Fitting a nanobody to a Rhizobium Imm8 family immunity protein

An isoleucine stood out at the site examined here: a branched, water-shy side chain on a helix, directly after an aspartate and a glutamate. It belonged to the target, an Imm8 family immunity protein from Rhizobium, whose sequence below may represent only one domain.

Target sequence: MKAKVTKIRPLNFSFDGYTPENVSHFYFPAEALIGPEDNDGAEIFSFEVSSPSWFAENQLDRPRFARHWIFMDCYDEIALKALIVETVETVESIEGECWEDIATKLSRFMFWEFEDYQPYNP

Starting nanobody: QVQLQESGGGLVQAGGSLRLSCAASGNLDNLLIMGWYRQAPGKERELVAGIFRRGTELYADSVKGRFTISRDNAKNTVYLQMNSLKPEDTAVYYCAVRLVINPTRSRYIDYWGQGTQVTVSS

The two are predicted to dock like this:
């Protein structure tokens, strides 16, 4: 099974014409819509994007994990999108797996909206 | 080195269509993405559409559903089909290629076309 990225978007604005006020000091939450190649459905994988300088100033008042976080020294929209696309393409190279297997692997990098979801016990 | 030759711009009525063409020559062995940017007067240059080396397509929010990017690998040519054009699409459209110089250090080199004017009248 192959996975497909259908959209990468920030949560509260559009990449169209966007440049951070300071390309070396920035932060925004974002998401990628990723699903099976043969299907119009997509599931949400969310993450944070920031410069290391922003993270140090705003997050490192104590030790913490940087879970589901993408760091960039200098903002580059294409480099950001390339990381997501290349990550998805690497996971899809494993034959015989179903969508949940692929989504679980993607959850190593981004927060999968159904991570640890348990259906009703019928 | 890479050279880019754009064609297909012009004047069109709102609701009309245009097809842009960009032929690339030179060594594309390390290609990351080919595509189009646009710049309207007084605005920042923005990504319109791109196609990654392995065929994944990404679009600006403002053009998704109206524009389609495609690539002819035999000719190293990328096309942008622009349908349902709006006056807001008026801009100089630049073909661009990004090559990877060093993937470990995220080092890239960009090549740009000279631009082609697209004007959409109401």

That residue was target Ile78. Numbering ran sequentially along each chain, without an antibody scheme. A script chose replacements in the nanobody's binding loops, CDR1, CDR2 and CDR3, and each candidate was compared with the baseline, the best design up to that point. Nothing was measured, and all structures and outcomes were computed predictions. The starting nanobody could not be placed reliably on the target.

1. Val100Leu and Arg105Tyr, both in CDR3, scored below the starting design. One lengthened a hydrophobic side chain, and the other exchanged a positive charge for an aromatic ring. Neither design had a trustworthy pose, so contacts could not explain the difference.

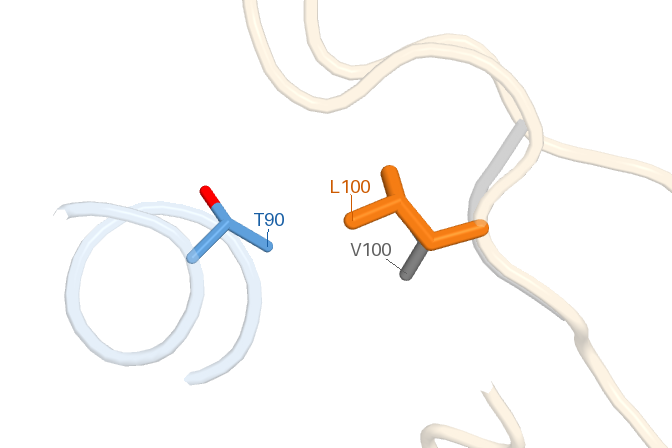
Val100Leu near target Thr90, with the old binder laid onto the new pose, the old side chain in gray, the new one in orange and the target residue in blue. Here and below, any dashes link polar atoms that lie close in one sampled model; some don't hold up in repeat predictions, and the text doesn't count them.

2. Arg54Lys in CDR2 with Asn102Gly in CDR3 was inferior by the score. Lysine kept the positive charge, while glycine removed a side chain and allowed the backbone more freedom. The nanobody's position remained uncertain, as did the cause.

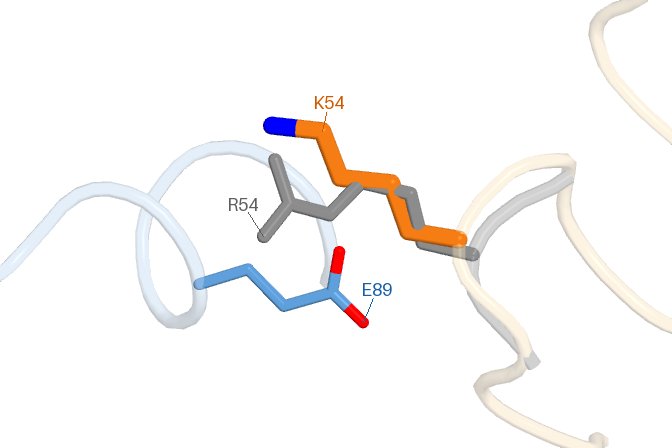
Arg54Lys beside target Glu89.

3. Thr56Arg in CDR2 and Arg98Glu in CDR3 were together predicted to be damaging. They added a positive charge to one loop and reversed one in the other. An acidic target might disfavor the new glutamate, but no dependable contacts were available to support that guess.

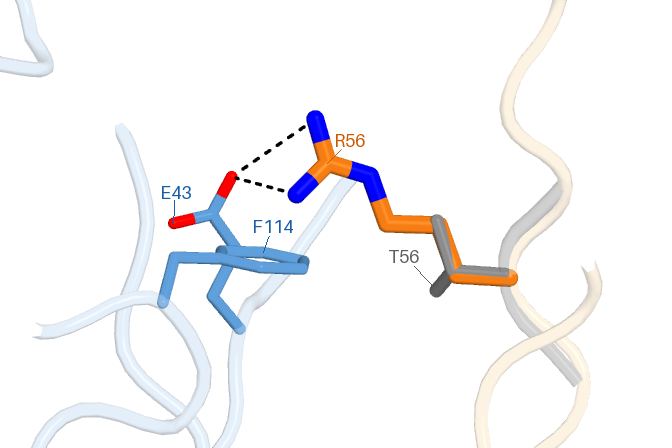
Thr56Arg with target Glu43 and Phe114, the old binder overlaid on the new pose.

4. Val100Leu, Thr104Ser and Arg105Tyr scored below the baseline. This was the first candidate with a methyl group also trimmed from CDR3 position 104. It again gave no clear placement to interpret.

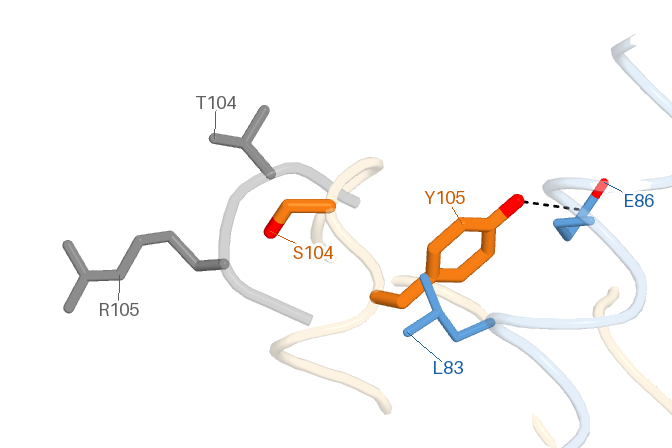
Arg105Tyr and Thr104Ser with target Leu83 and Glu86, the old binder overlaid on the new pose.

5. Leu32Trp in CDR1, with Arg54Lys and Thr56Ile in CDR2, proved inferior by the score. Tryptophan and isoleucine added hydrophobic bulk, which generally helps only where a matching surface can bury it. No credible interface emerged, and the starting design remained the baseline.

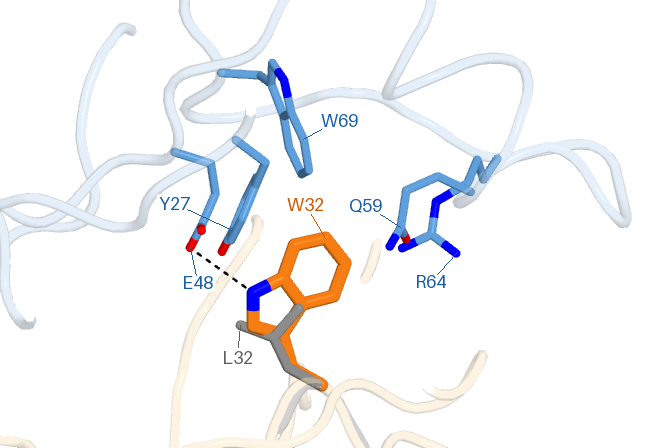
Leu32Trp among target Tyr27, Glu48, Gln59, Arg64 and Trp69, the old binder overlaid on the new pose.

6. Pro103Arg, Arg105Tyr and Ile109Lys, all in CDR3, scored above the baseline. A definite pose now appeared, in which binder Arg103 formed a salt bridge with target Glu86 on the helix. Arginine offered reach and a complementary charge that proline lacked. Binder Tyr105 and Lys109 made no consistent target contact. The bridge was a plausible contributor, although its effect was not isolated, and all three replacements were carried forward.

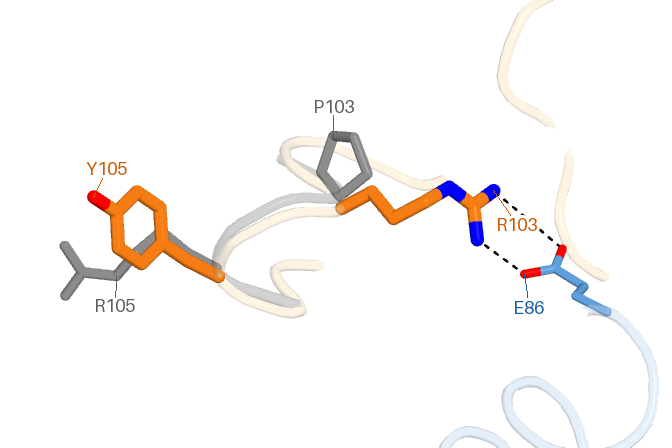
Pro103Arg and Arg105Tyr with target Glu86.

7. Leu58Val in CDR2 and Ile101Leu in CDR3 were predicted to be advantageous. Binder Leu58 had rested against target Lys81, whereas the shorter valine only grazed it. Position 101 had no lasting contact with the target before or after. Less bulk may have let CDR2 settle more comfortably, but the contacts did not establish a reason. Both replacements entered the baseline.

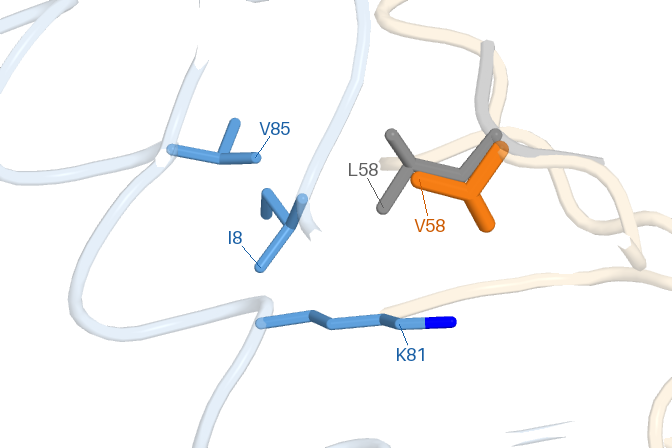
Leu58Val with target Ile8, Lys81 and Val85.

8. Leu101Ile, Asn102Gly and Thr104Arg scored far below the baseline. None of these CDR3 positions had steadily engaged the target, yet the candidate could no longer be placed with confidence. Isoleucine at 101 had been compatible with a defined pose in candidate 6, so that reversion alone seemed an unlikely cause. The combination may have altered the shape of the loop.

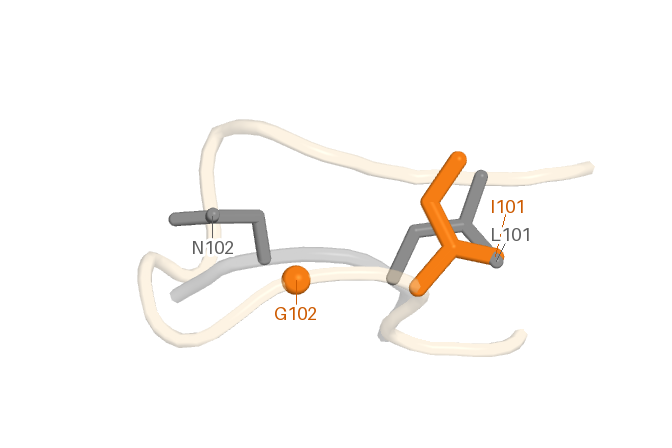
Leu101Ile and Asn102Gly, with no target residue near enough to draw.

9. Arg54Lys with Val100Leu was markedly inferior by the score, and the nanobody adopted a different pose. Binder Arg54 had lain against target Glu89. The lysine instead hydrogen-bonded to the backbone of target Glu57 and leaned on target Asn58 and Asp61. Binder Leu100 brushed target Arg64, where valine had had no regular partner. These new contacts apparently did not make up for leaving the earlier arrangement, and the baseline stood.

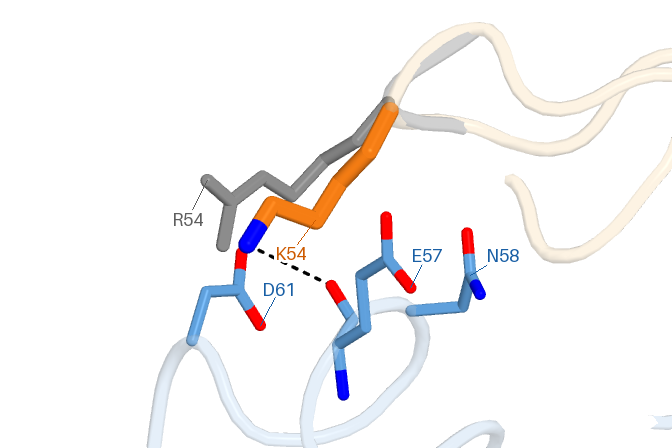
Arg54Lys with target Glu57, Asn58 and Asp61, the old binder overlaid on the new pose.

10. Arg54Lys, Val100Leu and Asn102Gly were superior by the score and were all kept. Binder Lys54 lay against target Glu89 as arginine had, while positions 100 and 102 still had no steady partners. The contacts shifted elsewhere. The salt bridge to target Glu86 passed from binder Arg103 to Arg53, packing against target Ala79 passed from binder Tyr108 to Tyr105, and binder Thr56 gained a hydrogen bond to target Glu89. Only Asn102Gly separated this candidate from the previous one, so glycine made the difference in this setting, perhaps by letting CDR3 bend differently. Its value seemed to depend on the surrounding sequence, since candidates 2 and 8 had also carried it.

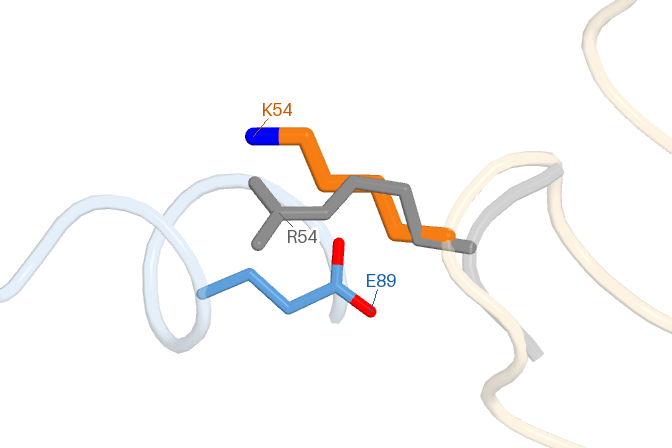
Arg54Lys next to target Glu89.

11. Phe52Leu and Arg53Gln, adjacent in CDR2, were predicted to be severely damaging. Binder Phe52 had covered target Lys81, Ala82 and Val85, and binder Arg53 had paired with target Glu86. With the replacements, no reliable pose remained. Leucine lacked the ring's broad face and glutamine lacked the charge for a salt bridge, so either loss, or both, could have been responsible.

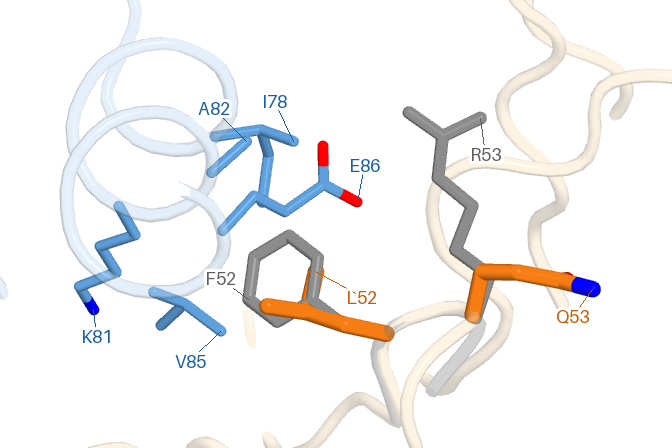
Phe52Leu and Arg53Gln laid onto the earlier pose, with target Ile78, Lys81, Ala82, Val85 and Glu86.

12. Leu32Asn, Gly55Tyr and Tyr108Trp, one in each loop, scored far below the baseline and left the placement unresolved. Binder Leu32 had packed against target Ala82, a nonpolar partner less suited to asparagine. Binder Tyr108 had hydrogen-bonded to target Asp76, a geometry that the larger tryptophan might not reproduce. Binder Gly55 had made no persistent contact, though a ring there could have strained CDR2. The three effects could not be separated.

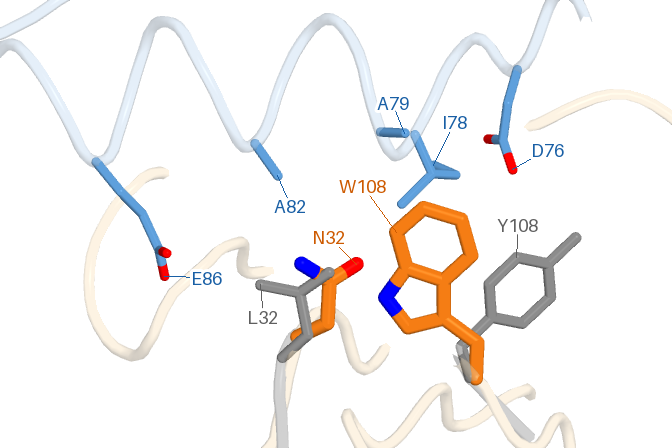
Leu32Asn and Tyr108Trp laid onto the earlier pose, with target Asp76, Ile78, Ala79, Ala82 and Glu86.

13. Arg53Thr in CDR2 with Tyr105Phe in CDR3 was greatly inferior by the score, and the pose became uncertain. Threonine was too short and lacked the charge to replace the bridge to target Glu86. In the baseline, binder Tyr105 lay across target Ala79, Ala82, Leu83 and Glu86 and hydrogen-bonded to that glutamate. Phenylalanine retained the ring but not the hydroxyl. Both replacements thus removed polar partners of the same target residue, a likely reason for the drop.

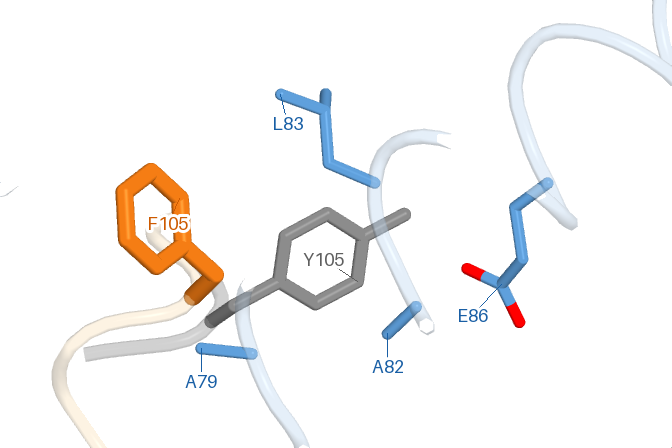
Tyr105Phe laid onto the earlier pose, with target Ala79, Ala82, Leu83 and Glu86.

14. Leu32Ala, Arg53Lys and Tyr108Pro were predicted to be strongly damaging, with no convincing pose. Alanine shortened the CDR1 side chain that had reached target Ala82. Proline removed the tyrosine that had bonded to target Asp76 and constrained the CDR3 backbone. Lysine kept a charge that could in principle pair with target Glu86, so this candidate did not show whether binder position 53 required arginine specifically.

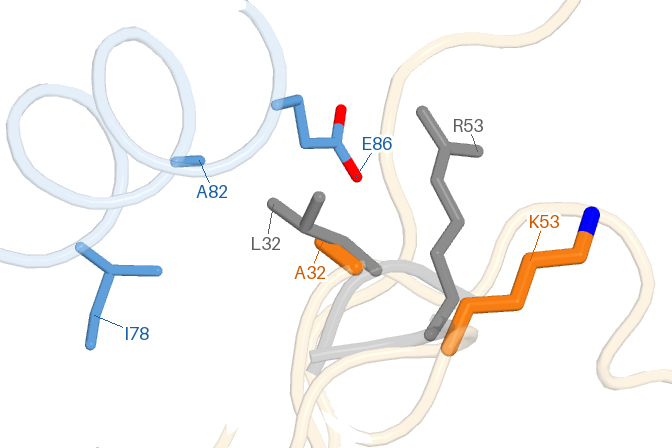
Leu32Ala and Arg53Lys laid onto the earlier pose, with target Ile78, Ala82 and Glu86.

15. Thr104Ser and Arg107Asp in CDR3 scored above the baseline and were retained. Neither position held a steady target contact before or after, but Leu47 in the nanobody's framework gained packing against target Glu77. Reversing a charge in a rather positive loop may have adjusted how the nanobody sat, although the local contacts offered no direct explanation.

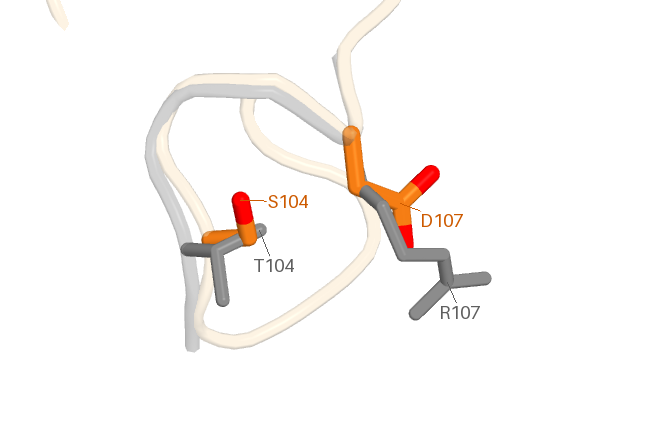
Thr104Ser and Arg107Asp, with no target residue within drawing distance.

Candidate 15 was the best design overall, scoring far above the start with a confidently predicted interface. It carried Arg54Lys, Leu58Val, Val100Leu, Ile101Leu, Asn102Gly, Pro103Arg, Thr104Ser, Arg105Tyr, Arg107Asp and Ile109Lys.

Final nanobody: QVQLQESGGGLVQAGGSLRLSCAASGNLDNLLIMGWYRQAPGKERELVAGIFRKGTEVYADSVKGRFTISRDNAKNTVYLQMNSLKPEDTAVYYCAVRLLLGRSYSDYKDYWGQGTQVTVSS

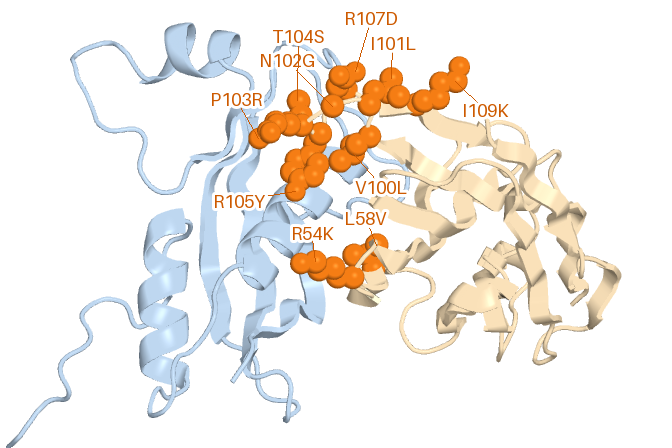
The whole final complex, with the target in pale blue, the binder in pale orange and the side chains that differ from the start as orange spheres.

The predictions favored a binder that covered the nonpolar face of the target helix with hydrophobic and aromatic side chains. Binder Ile33, Tyr37, Leu47 and Arg98 gathered around target Ile78. Further along, binder Leu32 met target Ala82, the ring of binder Phe52 spanned target Lys81, Ala82 and Val85, and binder Tyr105 lay over target Ala79, Ala82 and Leu83.

For the acids bordering that face, the predictions favored positive charges and hydrogen-bond donors. Binder Arg98 and Tyr108 served target Asp76, binder Arg53 and Tyr105 served target Glu86, and binder Lys54 and Thr56 met target Glu89. The framework added polar contacts that no candidate tested, including a salt bridge from binder Asp61 to target Lys7 and hydrogen bonding from binder Ser62 to target Asp16. That aspartate also sat close to the like charges of binder Glu46 and Asp61.

The changes to avoid, by these predictions, were combinations that stripped packing from binder positions 32 and 52, charge from 53, or the tyrosine hydroxyl from 105 and 108, though none of these was tested alone. CDR3 residues without target contacts also called for care: glycine at 102 was favored alongside Lys54 and Leu100, but not in every sequence that carried it.